The binder, a nanobody, covered a patch of helix and loop on a bacterial TatD related DNase, where exposed hydrophobic side chains lay among charged ones. All structures and outcomes here were computed, and none was checked by experiment.

Target sequence: MGLDGPRFYKSLDIQKHVFRSVLERCAEAGGKILTVHSVRSVPAVLEMVERYLPQDRGTVVLHWFTGSKSEARRAATLGCYFPVNAEMTRSDRGRALVTELPIDRILTETDGPFTHIDGRPSESADVNTTVAAIADVRKLPVDAVATAVRSNLRFLLGRRP

Starting nanobody: QVQLVESGGGLVQAGGSLRLSCAASGSLSSFYFVGWYRQAPGKQRDFLAVINRNGDTDYADSVKGRFTISRDNAKNTAYLQMNSLKVEDTAVYYCAALKGRGYSDFYWGQGTQVTVSS

This is the structural model for those sequences.
């Protein structure tokens, strides 16, 4: 059971009814992973996820999360995941966010489209750099972060019925 | 402060089996994961296996099918069952655990030697 095409949203203030419809369809289908980009109204997004997508019916991945510590914890309680890319580890704001994210919900991401089987970019080099940066920010050994990210991704993808 | 103590290492002939134990001084249920790693002389430390608090497991390709990680929360102990051992499995074996959800503490054991002779 694979991913059901990711969804991208720049602003949810004017598109809340569309987001609700997407959540309801994901809940009906079950087993879906929904990606949300550029989240600007975190409380509204989390309220709608909680209301319209039961945790056993799907999982939300929050790209470029910009919420507070309490919002990150709430999102994690709802089963959401947080991809971290190299850019997020370079700024003071991004480093502060990475410090606050729940370790069991951290993923790494590439900046490009989905990886091609025969044309994969040098993803392992980018992932290793991001893992090392997360480890530095969190004051953890690289082994701990690498193991956590590996496990988090495998467990997310293994949520097939 | 959590302490992890490995045991069960030793000398074994190729094709043999060993069971390593990792006893934790704290509650094992509080760890996000417990993992096993090894380091042969002159080499980098390798990941072998991980088990999370839900019982989910993952393995390095080099040991998948030969090694099995498990845990017993009542005994606060994790295990690595190692079967069909090869000479290249000779290393110091470490357990490690990641505790907590926010600022996490990561703990290493002292290591136990496993030597596989031909």
């Amino acid at each position: 059971m694979g991913l059901d095409g990711p969804r991208f949203y720049k602003s949810l203030d004017i598109q809340k009814h569309v987001f609700r419809s997407v959540l309801e369809r994901c809940a009906e289908a079950g087993g879906k992973i929904l990606t949300v980009h550029s989240v600007r109204s975190v409380p509204a997004v989390l309220e709608m996820v909680e209301r319209y997508l039961p945790q056993d019916r799907g999982t939300v991945v929050l790209h470029w999360f910009t919420g507070s510590k309490s919002e990150a914890r709430r999102a994690a309680t709802l089963g959401c995941y947080f991809p971290v890319n190299a850019e997020m580890t370079r700024s003071d704001r991004g480093r502060a966010l990475v410090t606050e994210l729940p370790i069991d919900r951290i993923l790494t991401e590439t900046d490009g489209p989905f990886t091609h089987i025969d044309g994969r970019p040098s993803e392992s080099a980018d992932v290793n750099t991001t893992v090392a940066a997360i480890a530095d920010v969190r004051k953890l050994p690289v082994d701990a972060v690498a193991t956590a990210v590996r496990s988090n991704l495998r467990f997310l993808l293994g949520r097939r019925p | 402060q959590v302490q992890l103590v490995e045991s069960g290492g030793g000398l074994v002939q190729a094709g043999g089996s060993l069971r390593l134990s990792c006893a934790a001084s704290g509650s094992l249920s509080s760890f996000y994961f417990v993992g096993w790693y090894r380091q042969a002389p002159g080499k980098q430390r390798d990941f072998l296996a991980v088990i999370n608090r839900n019982g989910d497991t993952d393995y390095a390709d080099s040991v998948k099918g030969r090694f099995t990680i498990s845990r017993d929360n009542a005994k606060n102990t994790a295990y690595l069952q190692m079967n069909s051992l090869k000479v290249e499995d000779t290393a110091v074996y470490y357990c490690a655990a990641l505790k907590g959800r926010g600022y996490s503490d990561f703990y290493w054991g002292q290591g136990t030697q496993v030597t596989v002779s031909s």

Residues are numbered sequentially along each chain, without an antibody numbering scheme. The starting design was the first reference, the running best on which variants were built and against which they were compared.

## F33L and G100V

Binder Phe33, in CDR1, rested on target Thr147 and Ala148, while Gly100 in CDR3 had no steady partner. Swapping them for leucine and valine gave a variant that underperformed badly in silico. No reliable binding mode emerged. Losing the flat ring or stiffening the loop could each have been responsible.

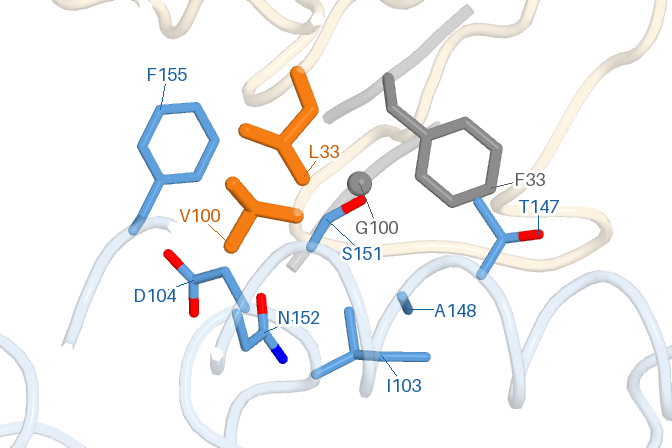
F33L and G100V near target Thr147 and Ala148, with old side chains gray, new ones orange and target residues blue. In every panel, a dashed line is a polar contact in that particular model; the discussion ignores those that don't recur across predictions.

## F33N and S104G

Here asparagine replaced the same ring on target Thr147 and Ala148, and glycine replaced the binder's unengaged CDR3 Ser104. This variant also fell far short in silico and could not be placed with confidence. A small polar amide probably covered that helical surface poorly.

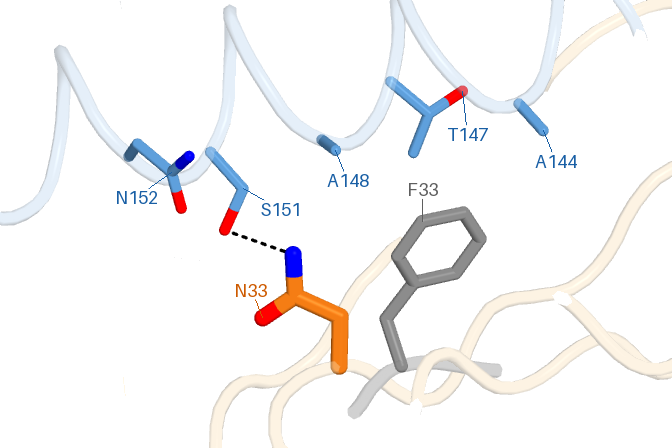
F33N beside target Thr147, Ala148 and Ser151.

## F33L and S104G

Leucine was next tried in place of binder Phe33, over target Thr147 and Ala148, again with glycine for the free Ser104. The variant underperformed heavily in silico, leaving its position uncertain. Hydrophobicity alone seemed insufficient at position 33, although neither swap was tested separately.

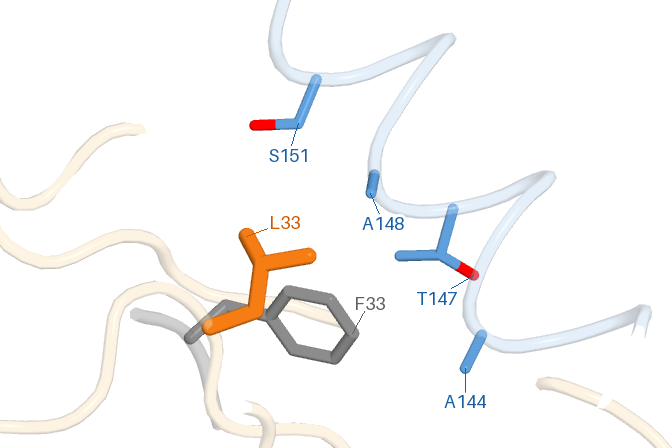
F33L beside target Ala144, Thr147 and Ala148.

## Y32N and S104E

Binder Tyr32, in CDR1, lay against target Asp104 and became asparagine, while the unpartnered Ser104 became glutamate. In silico, the pair underperformed by a wide margin. Without a dependable model of the complex, contacts could not explain the loss.

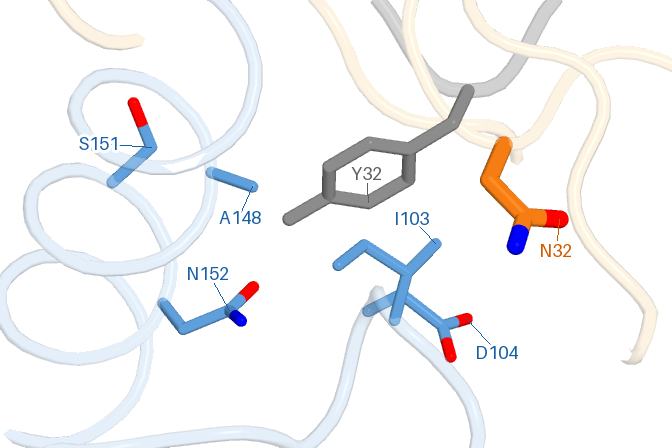
Y32N near target Ile103 and Asp104.

## S104G and D105G

Neither Ser104 nor Asp105 of the binder's CDR3 held a lasting contact, and both became glycine. The variant outperformed the starting design in silico and became the reference.

The nanobody shifted, with Gly104 forming a backbone-to-backbone hydrogen bond to target Arg138 and Gly105 grazing target Leu140. Binder Tyr32 gained target Pro102, and Phe33 traded target Thr147 for Ile103 and Asp104. Binder Tyr59 and Trp108 lost their respective contacts with target Arg150 and Asp143. Glycine's conformational freedom probably let the loop approach the target backbone.

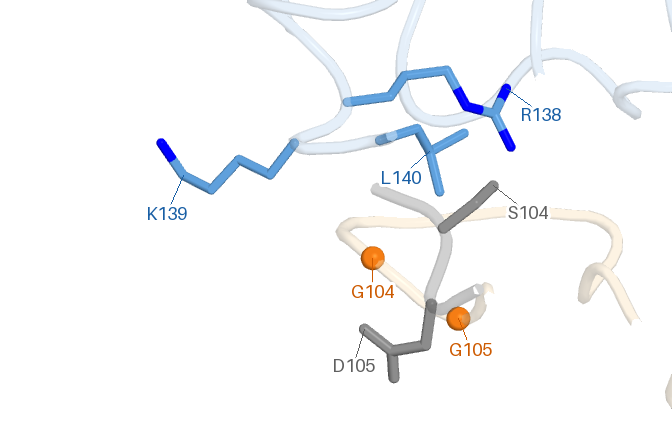
S104G and D105G near target Arg138, Lys139 and Leu140, with the old binder laid onto the new pose.

## V50I and L98F

Both swaps enlarged a binder side chain: Val50 in CDR2 had brushed target Ser151, and Leu98 in CDR3 had nestled against target Ile103 and Leu140. The variant underperformed in silico. Ile50 reached target Thr147, while Phe98 kept target Ile103 but exchanged Leu140 for Ala148. The rigid ring may have fitted this aliphatic patch less well.

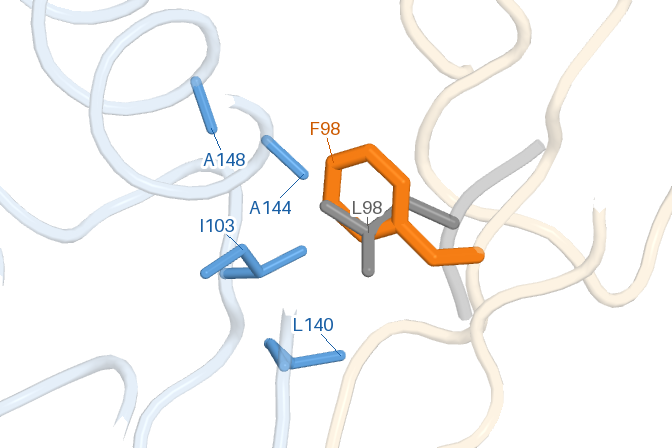
L98F among target Ile103, Leu140 and Ala148.

## F33L and D58N

Binder Phe33 now touched target Ile103, Asp104 and Ala148. Asp58, in CDR2, formed salt bridges with target Arg150 and Arg154 and leaned on Phe155. With leucine and asparagine in their places, the variant greatly underperformed in silico.

The binder moved, leaving Leu33 on target Ala148 and Phe155, and Asn58 merely resting on target Arg154. Binder Gly100 also lost a hydrogen bond to target Arg138. Removing both the ring and the charge plausibly loosened two anchors at once.

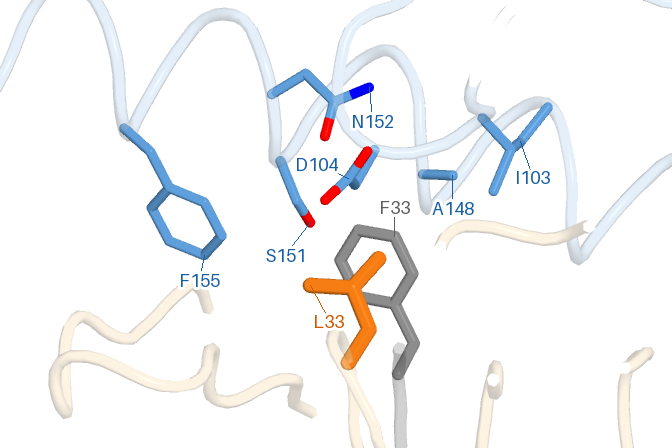
F33L near target Ile103, Asp104, Ala148 and Phe155.

## T57N and D58Q

Binder Thr57 only skimmed target Phe155, whereas Asp58 bridged target Arg150 and Arg154. Their replacement by asparagine and glutamine underperformed severely in silico. No convincing arrangement was found, perhaps because a neutral amide cannot offset the arginines' charge.

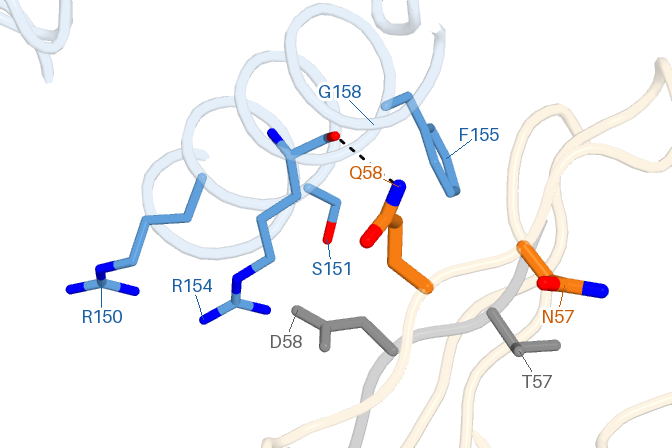
D58Q and T57N near target Arg150, Arg154 and Phe155.

## D58N and Y103G

Asparagine again replaced binder Asp58 at the arginine pair, and glycine replaced CDR3 Tyr103, which had spread across target Thr99, Val137, Arg138 and Lys139. The variant ranked far below the reference in silico, with no trustworthy placement. Losing the charge, the packing or both could account for this.

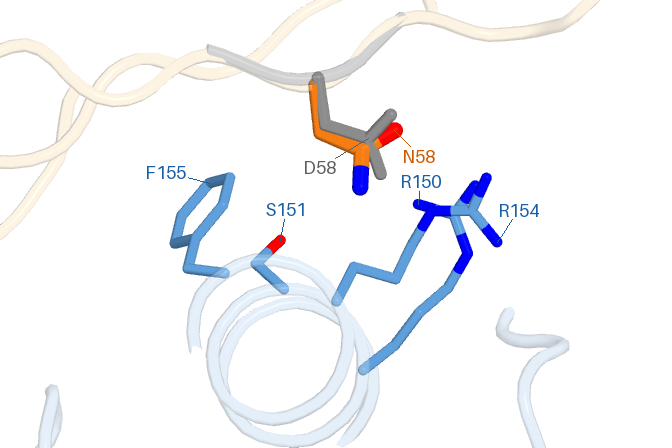
D58N near target Arg150 and Arg154, with the variant laid onto the earlier pose.

## D58N and G104S

This variant neutralized binder Asp58, partner of the target arginines, and restored serine at Gly104, whose backbone bonded to target Arg138. It underperformed sharply in silico and found no settled orientation. The starting design had accommodated Ser104, so the missing charge was the likelier cause.

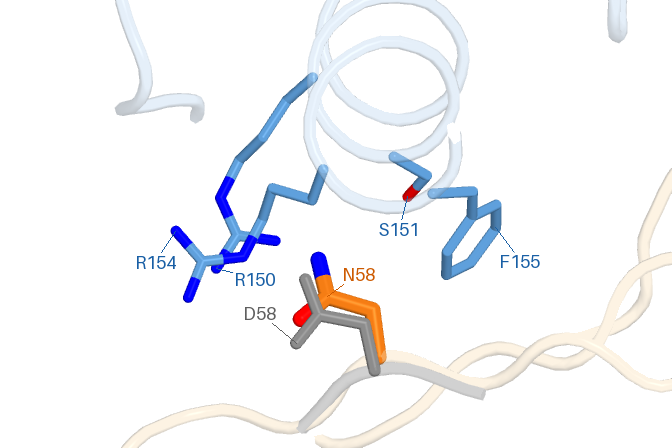
D58N facing target Arg150, Arg154 and Phe155, with the variant laid onto the earlier pose.

## D56T and L98V

Threonine replaced binder Asp56, a CDR2 residue against target Phe155, and valine replaced Leu98, which spanned target Ile103 and Leu140. In silico, the combination underperformed. Thr56 kept its contact, but binder Asn52 and Asp58 left target Phe155, and Phe33 picked up target Ser151. Val98 retained only target Leu140, suggesting that it was too short to span the patch.

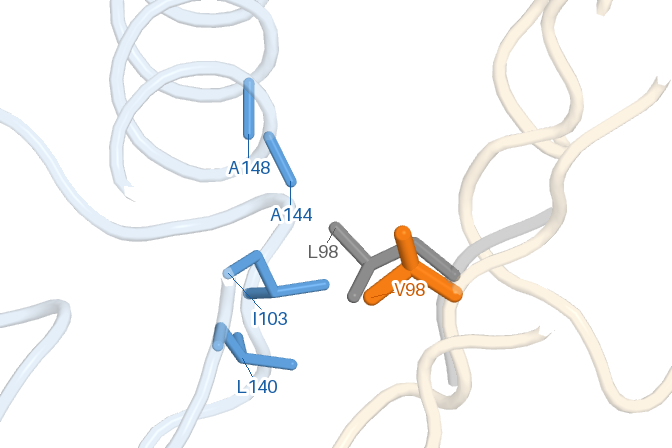
L98V near target Ile103 and Leu140.

## N52F and G105M

Binder Asn52, in CDR2, sat on target Phe155, and Gly105 lightly touched target Leu140. Swapping in phenylalanine and methionine made the variant underperform substantially in silico. Phe52 lay on target Ser151 and Arg154, while Met105 found no stable partner. The added bulk may have driven the accompanying shift, which pulled binder Phe33 off target Ile103 and Asp104.

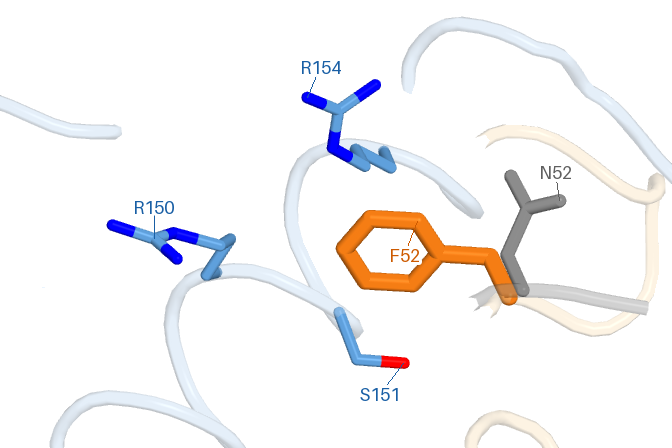
N52F near target Ser151 and Arg154, with the old binder laid onto the new pose.

## R101Y and G104L

Binder Arg101, in CDR3, hydrogen-bonded to the backbone of target Glu100 and lay along Pro102, though close to the like-charged target Arg73. It became tyrosine, while Gly104, bonded to target Arg138, became leucine. The result was a large underperformance in silico, with no credible docking. Any relief from repulsion was perhaps outweighed by disrupted hydrogen bonding.

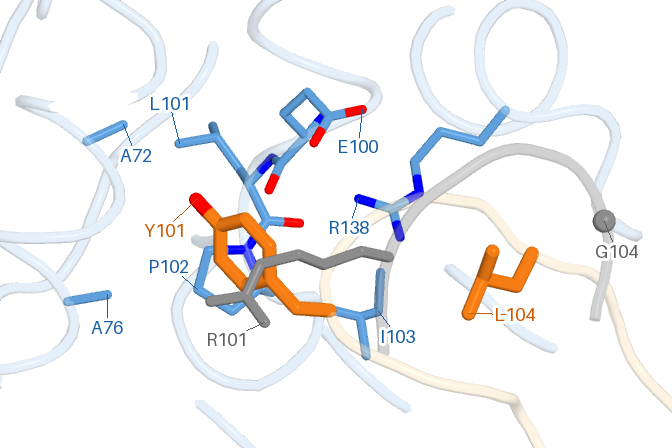
R101Y and G104L near target Glu100, Pro102 and Arg138, with the variant laid onto the earlier pose.

## D58E and G105S

Glutamate lengthened binder Asp58 at target Arg150 and Arg154 without changing its charge, and serine replaced Gly105 beside target Leu140. The variant underperformed dramatically in silico. Glu58 bridged only target Arg150, Ser105 had no regular contact, and the displaced binder lost its CDR1 packing on target Pro102 and Ile103. Reach, as well as charge, appeared to matter at position 58, though the serine may have contributed.

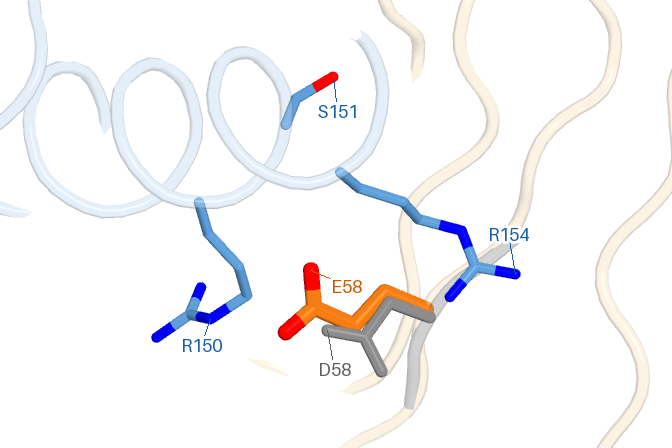
D58E near target Arg150 and Arg154, with the old binder laid onto the new pose.

## Y32A and Y103I

Two binder tyrosines were swapped: Tyr32, on target Pro102, Ile103 and Asp104, and Tyr103, on target Thr99, Val137, Arg138 and Lys139. The variant outperformed the reference in silico and replaced it. Ala32 touched only target Asp104, and the new isoleucine kept all of its predecessor's partners except target Val137. These reduced contacts did not explain the gain, although smaller side chains may have let the loops settle more easily.

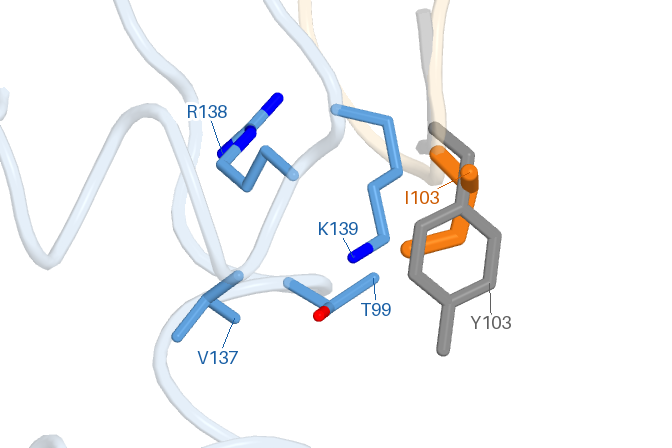
Y103I against target Thr99, Arg138 and Lys139, with Val137 nearby.

## What the predictions favored

The best design carried Y32A, Y103I, S104G and D105G, and far outperformed the start in silico, with a confidently predicted interface.

Final nanobody: QVQLVESGGGLVQAGGSLRLSCAASGSLSSFAFVGWYRQAPGKQRDFLAVINRNGDTDYADSVKGRFTISRDNAKNTAYLQMNSLKVEDTAVYYCAALKGRGIGGFYWGQGTQVTVSS

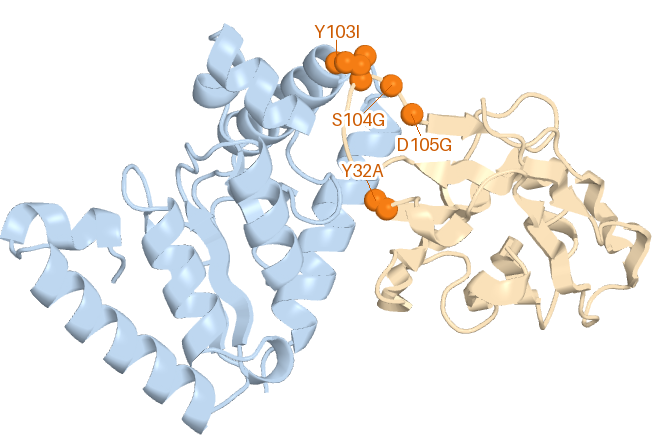
The final complex, with the target pale blue, the binder pale orange and side chains that differ from the start as orange spheres.

Because swaps came in pairs, preferences at single positions remained inferences. The predictions favored a short acid at binder position 58 for target Arg150 and Arg154, an aromatic ring at 33 over target Ile103, Asp104 and Ala148, and leucine at 98 between target Ile103 and Leu140. Binder Arg53 supplied a salt bridge to target Asp104, and Asn52 and Asp56 covered target Phe155.

CDR3 was best served by glycines at 100, 102 and 104, whose backbones bonded to target Ile103, Thr99 and Arg138 respectively, with another at 105 and Arg101 against target Glu100. Alanine sufficed at binder position 32 and isoleucine at 103. The predictions argued against neutralizing or lengthening binder Asp58, removing the Phe33 ring, resizing Leu98, or adding bulk at Asn52 or the CDR3 glycines.